Client: The target is a HIT domain-containing protein: MTLFSKIVAGEIPSYRCAENEEFYAFLDISPLSQGHTLVIPKREEDYFFDLTDEELSRMMVFTKRVARAIKTAFPCLKVGMAVLGLEVNHAHIHLVPMKTEGDMDFRKEKLQLSAEEMQQTAHKILTTFEAEK
The starting nanobody, numbered sequentially along the chain, is: QVQLQESGGGLVQPGGSLRLSCAASGSISNFYFMGWYRQAPGKQRELVAAIIKNRVKFYADSVKGRFTISRDNAKNTVYLQMNSLKPEDTAVYYCTAFSDKNSTFYWGQGTQVTVSS

Co-folded model of the target and the binder:
């Protein structure tokens, strides 16, 4: 089981932002900006582009809903999206609230947020996500 | 190979304090997750506190404001400061670490904490 599979199973703690039967969204613990969220399939798959066409389609719809919740919950111009995947062998999408393109610089120093800030951030995204139709 | 050794448990009165220590053999800078779990007799093991990537701390709701997790990388040691202890905190406390390189949890042998008048 991958790290992210253990997070979905509740064996490793996470700050949950959204969830449905197939997908899980949670805060990146090394965030580029406040609200930086990861979206993952619950099914363990290493390479993002090995997901089936059907899975990718459903994942993108879920990701869109998460991104709208993030944008509603936090001031930003847009939510940026990236797939990298070299550090963790589980397919995932980065969603990063941006005010400039420099907010998507994965080499920059990451924010350090308190447990309380992380909890409040995830709660705001989750409640916004759940209020959407 | 990684081995975790807990210490600092014992008997304490309600309202008292204990500090648990977990010494790791090997490098703990590679651990994605280090944490403390506890298990009372007849109950499921539950997460108490964790440090994730040496950046973010997590606490169970039942211990927020009373317990503090910290790490001393120079001593390869993780600490759990437990204040305002209650009888409900009585349990065996296990240190655990997860390595994302090996996809492996490592567990200590446990240390008993008993909160009783």
């Amino acid at each position: 089981m991958t790290l992210f599979s253990k997070i979905v199973a509740g064996e490793i703690p996470s700050y949950r932002c959204a969830e449905n039967e197939e997908f899980y969204a949670f805060l990146d613990i090394s965030p580029l900006s406040q609200g930086h969220t990861l979206v993952i399939p619950k099914r363990e798959e290493d390479y993002f582009f090995d997901l089936t066409d059907e899975e990718l389609s459903r994942m993108m719809v879920f990701t869109k809903r998460v991104a709208r919740a993030i944008k509603t919950a936090f001031p930003c111009l847009k939510v940026g999206m990236a797939v990298l995947g070299l550090e963790v062998n589980h397919a995932h999408i980065h969603l990063v609230p941006m005010k400039t393109e420099g907010d998507m610089d994965f080499r920059k120093e990451k924010l350090q947020l308190s447990a309380e800030e992380m909890q409040q951030t995830a709660h705001k995204i989750l409640t916004t996500f759940e209020a959407e139709k | 190979q990684v081995q975790l050794q807990e210490s600092g448990g014992g008997l304490v009165q309600p309202g008292g304090s204990l500090r648990l220590s977990c010494a790791a053999s090997g490098s703990i800078s590679n651990f994605y997750f280090m944490g403390w779990y506890r298990q009372a007799p007849g109950k499921q093991r539950e997460l108490v506190a964790a440090i994730i990537k040496n950046r973010v701390k997590f606490y169970a709701d039942s211990v927020k404001g009373r317990f503090t997790i910290s790490r001393d990388n120079a001593k390869n040691t993780v600490y759990l400061q437990m204040n305002s202890l209650k009888p409900e905190d009585t349990a065996v406390y296990y240190c655990t670490a997860f390595s994302d390189k090996n996809s492996t949890f490592y567990w200590g042998q446990g240390t008993q904490v008993t909160v009783s008048s």

Consultant: All structures and outcomes here come from computational modelling, and none has been tested in the laboratory.

Client: What does K53P do?

Consultant: The calculation disfavors it. The binder's Lys53, in CDR2, rests against target Ile29, whereas the proline version finds no reliable pose. Proline may be too short or rigid here. The starting design remains the parent.

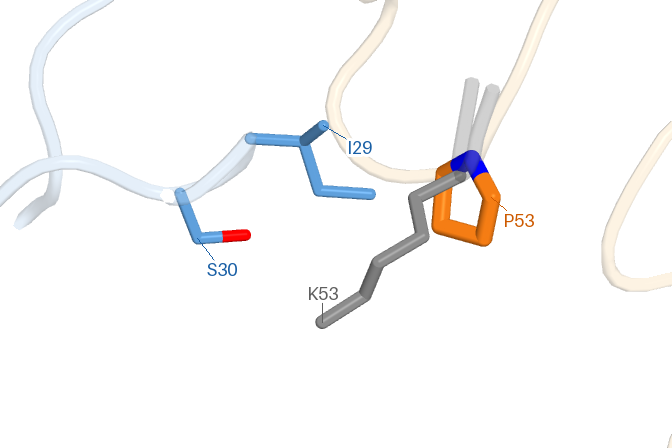
K53P beside target Ile29 and Ser30, with the old side chain gray, the new one orange and target residues blue. Only one of the repeated predictions is pictured each time, with dashes for its possible hydrogen bonds; the text follows the consensus of the predictions, so the two can differ.

Client: And Y32W, in CDR1?

Consultant: This replacement is disfavored too. Tyr32 sits against the target's hydrophobic Leu3, Ile12 and Ile29. With tryptophan the binder's placement becomes uncertain, perhaps because the larger ring does not fit. Tyr32 stays.

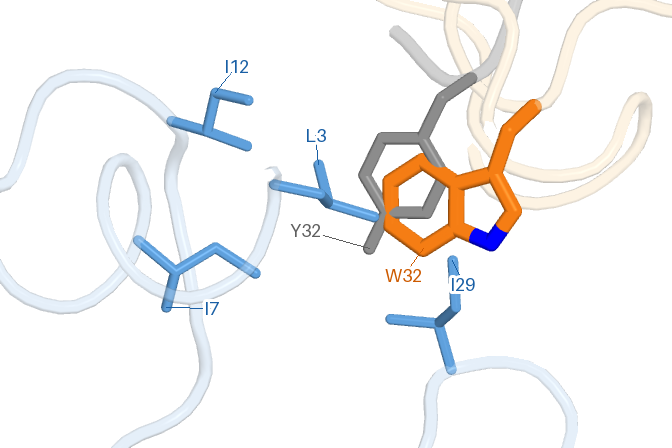
Y32W with target Leu3, Ile7, Ile12 and Ile29.

Client: What about R55F+F105Y?

Consultant: The calculation disfavors the pair. Arg55 in CDR2 hydrogen-bonds to target Ser30 and the backbone of Lys110 and Leu111, which a phenyl ring cannot do. Phe105 in CDR3 lies on target Glu11 and Ile12. No dependable pose emerges, either replacement could be responsible, and neither is kept.

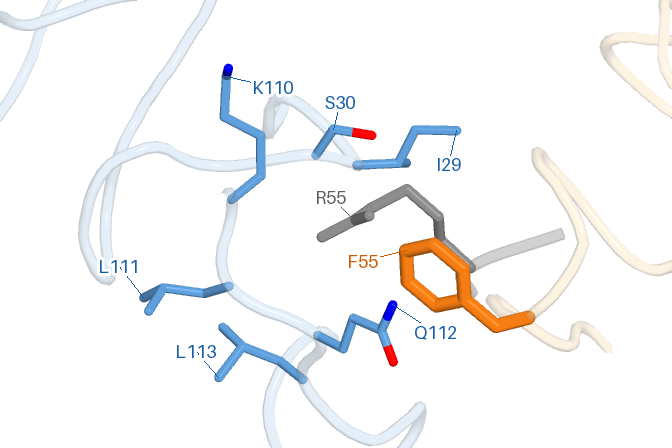
R55F with target Ile29, Ser30 and Lys110 through Leu113.

Client: How does A50R+I52V fare?

Consultant: It is strongly disfavored and dropped. In the parent's CDR2, Ala50 grazes target Pro13, while Ile52 meets Pro13 and Ile29. The new design cannot be placed with confidence. A long, charged arginine may crowd the proline, though valine's share is unknown.

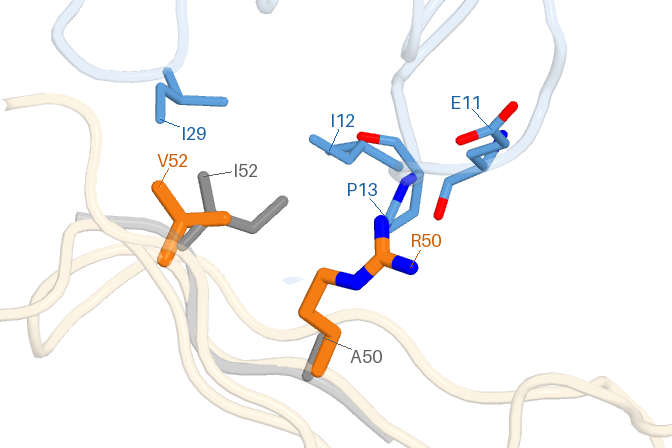
A50R+I52V laid onto the parent's pose, near target Glu11, Ile12, Pro13 and Ile29.

Client: What happens with S103E+F105M in CDR3?

Consultant: The calculation favors this design, which becomes the parent. Ser103 only brushes target Met1 and Lys6, whereas the longer Glu103 reaches Thr2. Met105 lies along target Lys6 instead of Glu11 and Ile12. Elsewhere, Lys53 gains a hydrogen bond to target Ser30, and Arg55 trades the backbone of Lys110 for that of Ile29. Flexible methionine may let the binder settle differently, but credit cannot be divided.

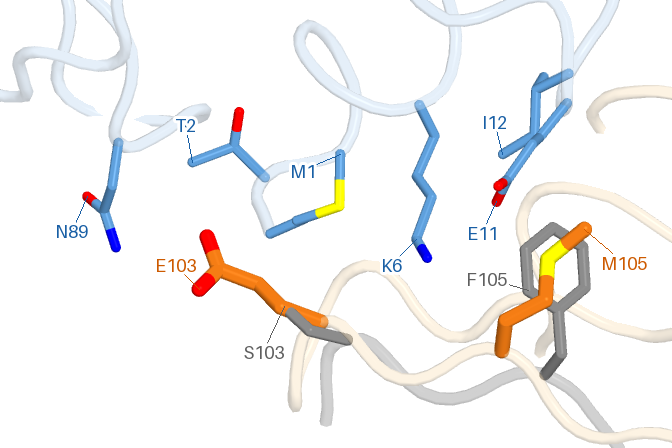
S103E+F105M with target Met1, Thr2, Lys6, Glu11, Ile12 and Asn89.

Client: And F98I+M105V?

Consultant: That is heavily disfavored, so the parent stands. Phe98 in CDR3 spans target Leu3, Lys6 and Ile12, and Met105 adjoins Lys6. With both replaced, the model offers no trustworthy arrangement. The shorter, branched side chains may cover this patch poorly.

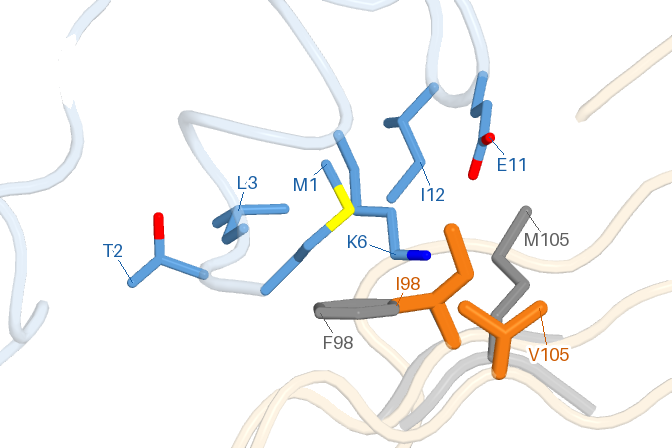
F98I+M105V laid onto the parent's pose, near target Leu3, Lys6, Glu11 and Ile12.

Client: What comes of F33N+R55Y?

Consultant: The calculation goes against it, and both are discarded. Phe33 in CDR1 touches target Ile12 and Pro13, while polar Asn33 retains only Ile12. Tyr55 keeps arginine's contact with target Gln112 but loses the hydrogen bond to Ile29's backbone. Either loss could matter.

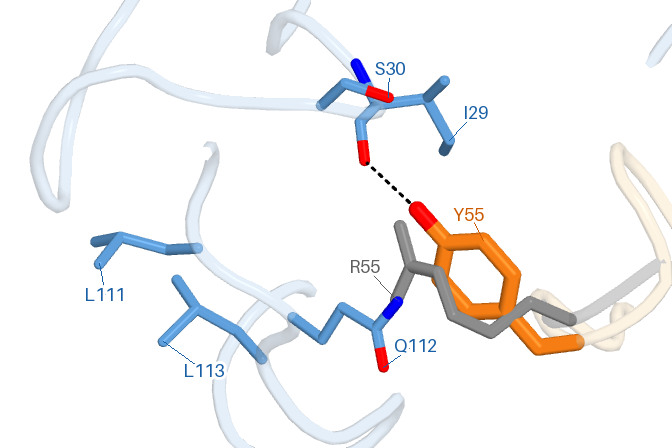
R55Y with target Ile29, Ser30, Leu111, Gln112 and Leu113.

Client: How about I52L+F98N?

Consultant: It is disfavored by a wide margin and set aside. Position 52 shifts from target Pro13 to Ile29. Asn98 hydrogen-bonds to target Lys6 and still meets Ile12, but gives up Leu3. Lys53 and Arg55 also lose hydrogen bonds. The new polar contacts seem poor compensation for these losses and the missing ring.

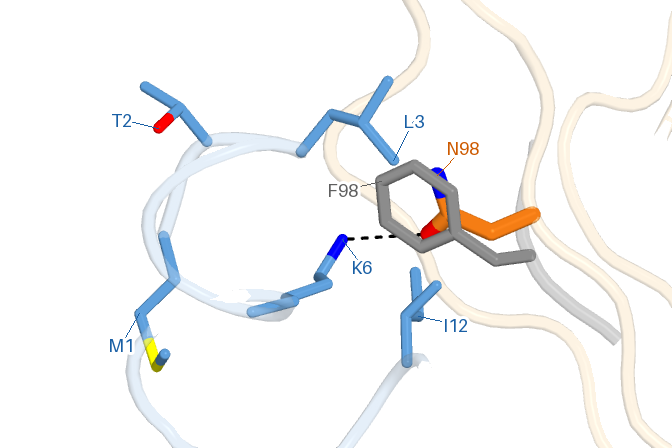
F98N with target Leu3, Lys6 and Ile12.

Client: What is the result for R55S+F98Y?

Consultant: This design is disfavored, leaving the parent unchanged. Tyr98 preserves phenylalanine's contacts with target Leu3, Lys6 and Ile12. Ser55, however, loses arginine's hold on Ile29 and Gln112. Short reach at 55 is the likelier problem, although the added hydroxyl at 98 is not cleared.

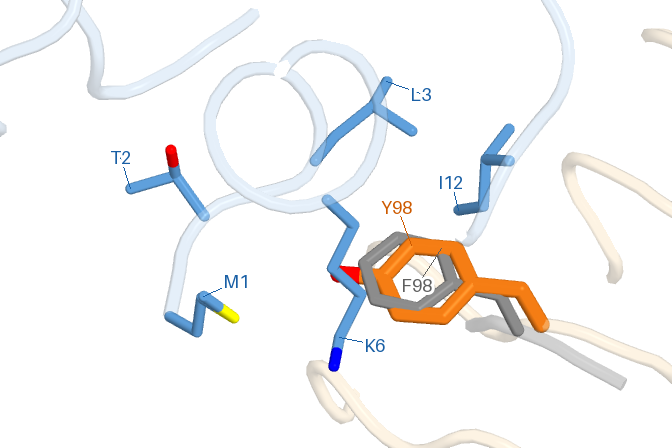
F98Y with target Leu3, Lys6 and Ile12.

Client: And I52V+E103D?

Consultant: The calculation is essentially indifferent, so the parent is retained. Val52 touches target Ile29 in place of Pro13, and Asp103 meets Thr2 as glutamate does. Both shortenings preserve the chemistry and appear tolerated. That points to arginine as the main trouble in A50R+I52V.

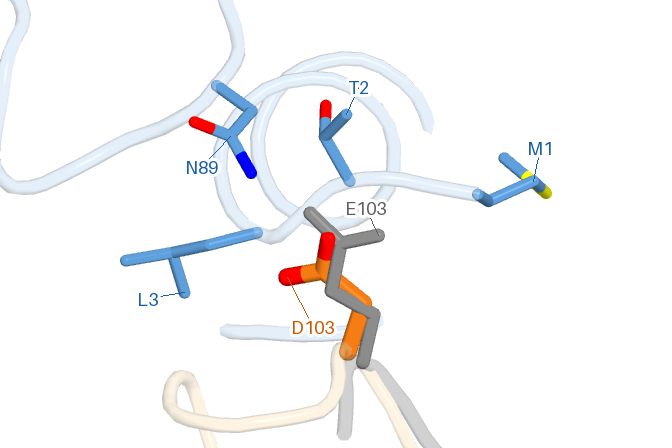
E103D with target Met1, Thr2, Leu3 and Asn89.

Client: What does K53R+D100L bring?

Consultant: It is favored by the calculation and becomes the parent. Arg53 stays against target Ile29 and exchanges lysine's hydrogen bond to Ser30 for a salt bridge with Glu87. In CDR3, Asp100 has no lasting contact, while Leu100 meets target Leu3 and Glu87. Pairing a positive charge with that glutamate and removing a nearby negative one could both help.

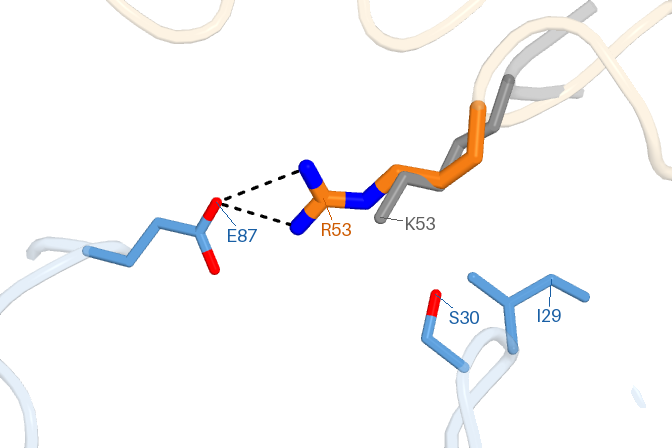
K53R with target Ile29, Ser30 and Glu87.

Client: What about R55G+F58V, both in CDR2?

Consultant: The calculation disfavors them, and neither carries forward. In this parent, Arg55 hydrogen-bonds to target Ser30 and leans on Gln112, contacts that glycine forfeits. Phe58 covers target Pro13, Ser14, Tyr15 and Ile29, but valine reaches only Pro13. Both positions plausibly need the larger side chain.

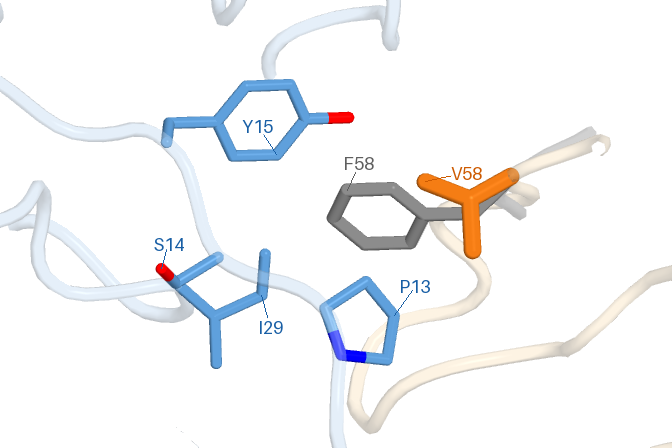
F58V with target Pro13, Ser14, Tyr15 and Ile29.

Client: How does F33L do alone?

Consultant: Leucine is favored, giving a new parent. It keeps target Ile12 and lets go of Pro13, while Met105 gains contact with target Glu11. These contacts do not fully explain the gain. Asn33 also touches only Ile12, so a compact hydrophobe may be what fits, though that design replaces Arg55 too.

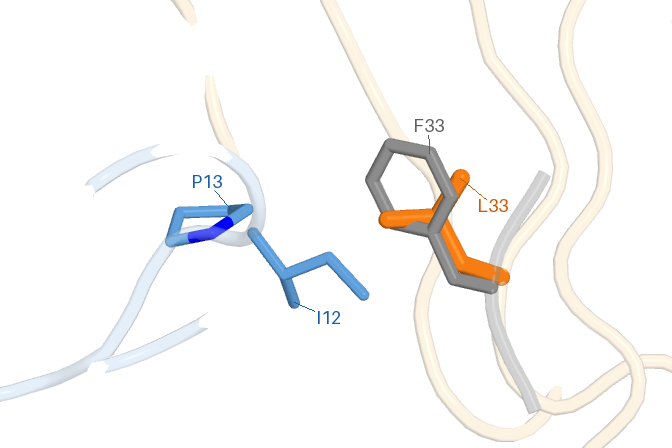
F33L with target Ile12 and Pro13.

Client: And L100K+M105N?

Consultant: The pair is sharply disfavored and is not kept. Lys100 adds a salt bridge with target Glu87 and still touches Leu3, but loses leucine's contact with Val88. Asn105 hydrogen-bonds to target Lys6, abandoning methionine's contacts with Glu11 and Ile12. Nonpolar coverage appears to be worth more here than the added polar bonds.

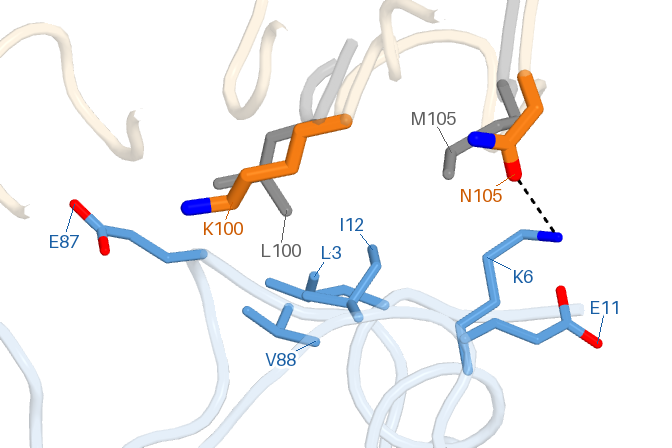
L100K+M105N with target Leu3, Lys6, Glu11, Ile12, Glu87 and Val88.

Client: What happens with F98L+E103Y?

Consultant: The calculation strongly disfavors it, so the parent holds. Leu98 meets the same target residues as phenylalanine. Glu103 only skims the surface, whereas Tyr103 presses on target Leu3 and hydrogen-bonds to Asn89's backbone. Meanwhile Leu100 loses Leu3 and Glu87. Tyrosine may displace it, or leucine may fill position 98 less well.

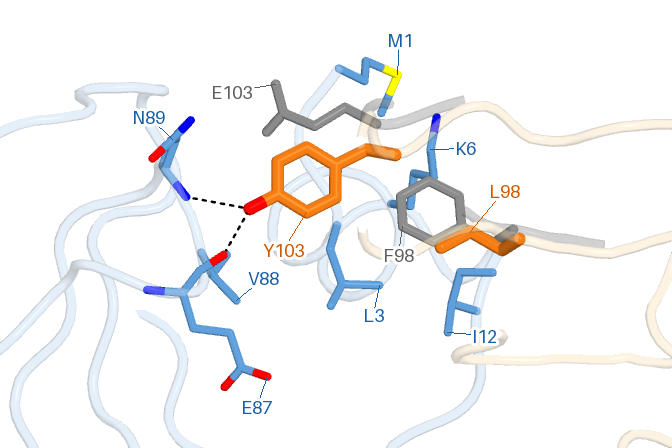
F98L+E103Y with target Leu3, Lys6, Ile12, Glu87, Val88 and Asn89.

Client: How does M34I+V56I turn out?

Consultant: This one is favored, and both replacements enter the parent. Position 34 in CDR1 has no stable target contact either way. In CDR2, Ile56 keeps valine's contacts with target Tyr15 and Ile29 and adds the helix residues Ala115 and Met118. The extra carbon probably fills this hydrophobic site better, though an indirect effect of Ile34 remains possible.

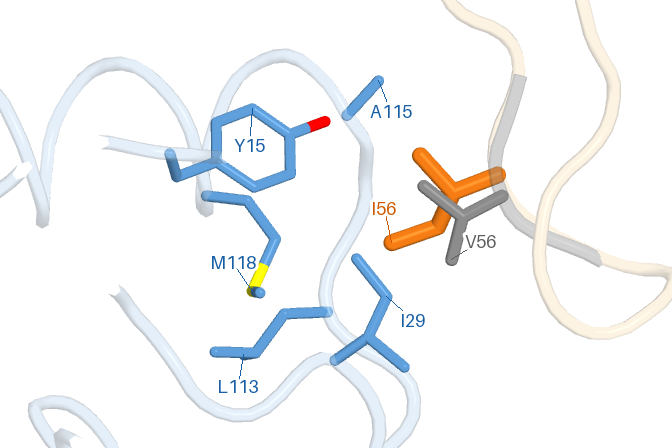
V56I with target Tyr15, Ile29, Leu113, Ala115 and Met118.

Client: What about R55E?

Consultant: Glutamate is disfavored by the calculation, and arginine stays. Arg55 here hydrogen-bonds to target Gln112 and the backbone of Ile29 and Leu113, while Glu55 merely brushes Gln112. A carboxylate cannot donate to backbone carbonyls. A need for a long, positively charged donor would fit every replacement tried here.

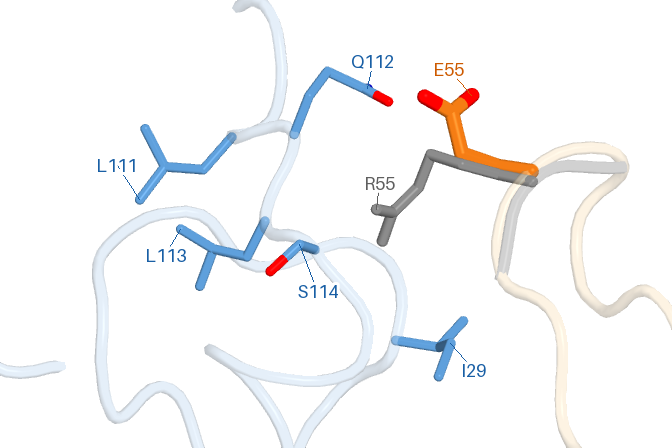
R55E with target Ile29 and Leu111 through Ser114.

Client: And Y32M+L100I?

Consultant: They are disfavored by a large margin. Met32 touches target Leu3 just as tyrosine does. Ile100 keeps target Leu3 and Glu87 but misses Val88. That modest difference hardly explains so large a drop, so side-chain shape at either position may matter. Neither is adopted.

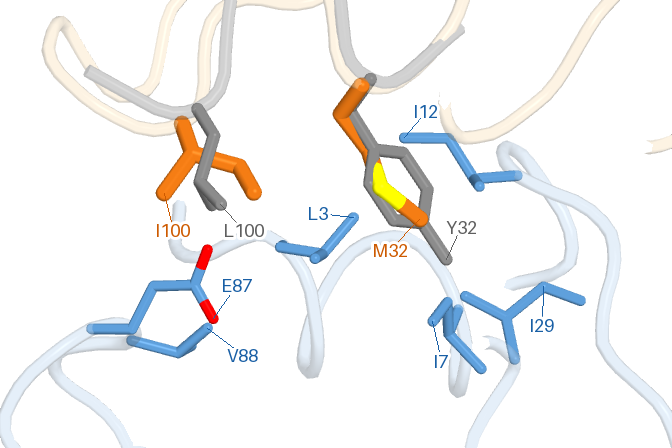
Y32M+L100I with target Leu3, Ile7, Ile12, Ile29, Glu87 and Val88.

Client: Which design is best overall?

Consultant: The one carrying F33L+M34I+K53R+V56I+D100L+S103E+F105M. The calculation favors it greatly over the start, and its predicted interface is confident.
Its sequence is: QVQLQESGGGLVQPGGSLRLSCAASGSISNFYLIGWYRQAPGKQRELVAAIIRNRIKFYADSVKGRFTISRDNAKNTVYLQMNSLKPEDTAVYYCTAFSLKNETMYWGQGTQVTVSS

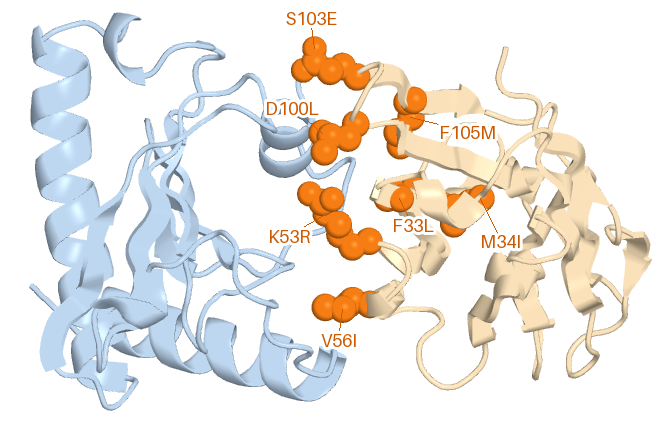
The final complex, with the target pale blue, the binder pale orange and side chains that differ from the start as orange spheres.

Client: What does this target want from a binder?

Consultant: The predictions favor close-fitting hydrophobic side chains over two patches. Around target Leu3, Lys6 and Ile12, that means the binder's Tyr32 and Phe98 rings, leucines at 33 and 100, and flexible Met105. Around target Pro13, Tyr15 and Ile29, it means Ile52 or valine, the broad Phe58 ring, and Ile56 reaching toward Ala115 and Met118. Framework Leu47 rests on target Pro13, and Tyr37 hydrogen-bonds to Glu11's backbone, though neither is varied.

They also favor two binder arginines: Arg53 pairing with target Glu87, and Arg55 donating hydrogen bonds around Ile29, Gln112 and Leu113. Position 103 accepts either acidic residue.

On these predictions, avoid proline at 53, tryptophan at 32 and losing Arg55. With less certainty, since the replacements come in pairs, avoid bulk at 50 or 103, shrinking Phe58 or Phe98, and trading hydrophobic contact at 98, 100 or 105 for a polar bond.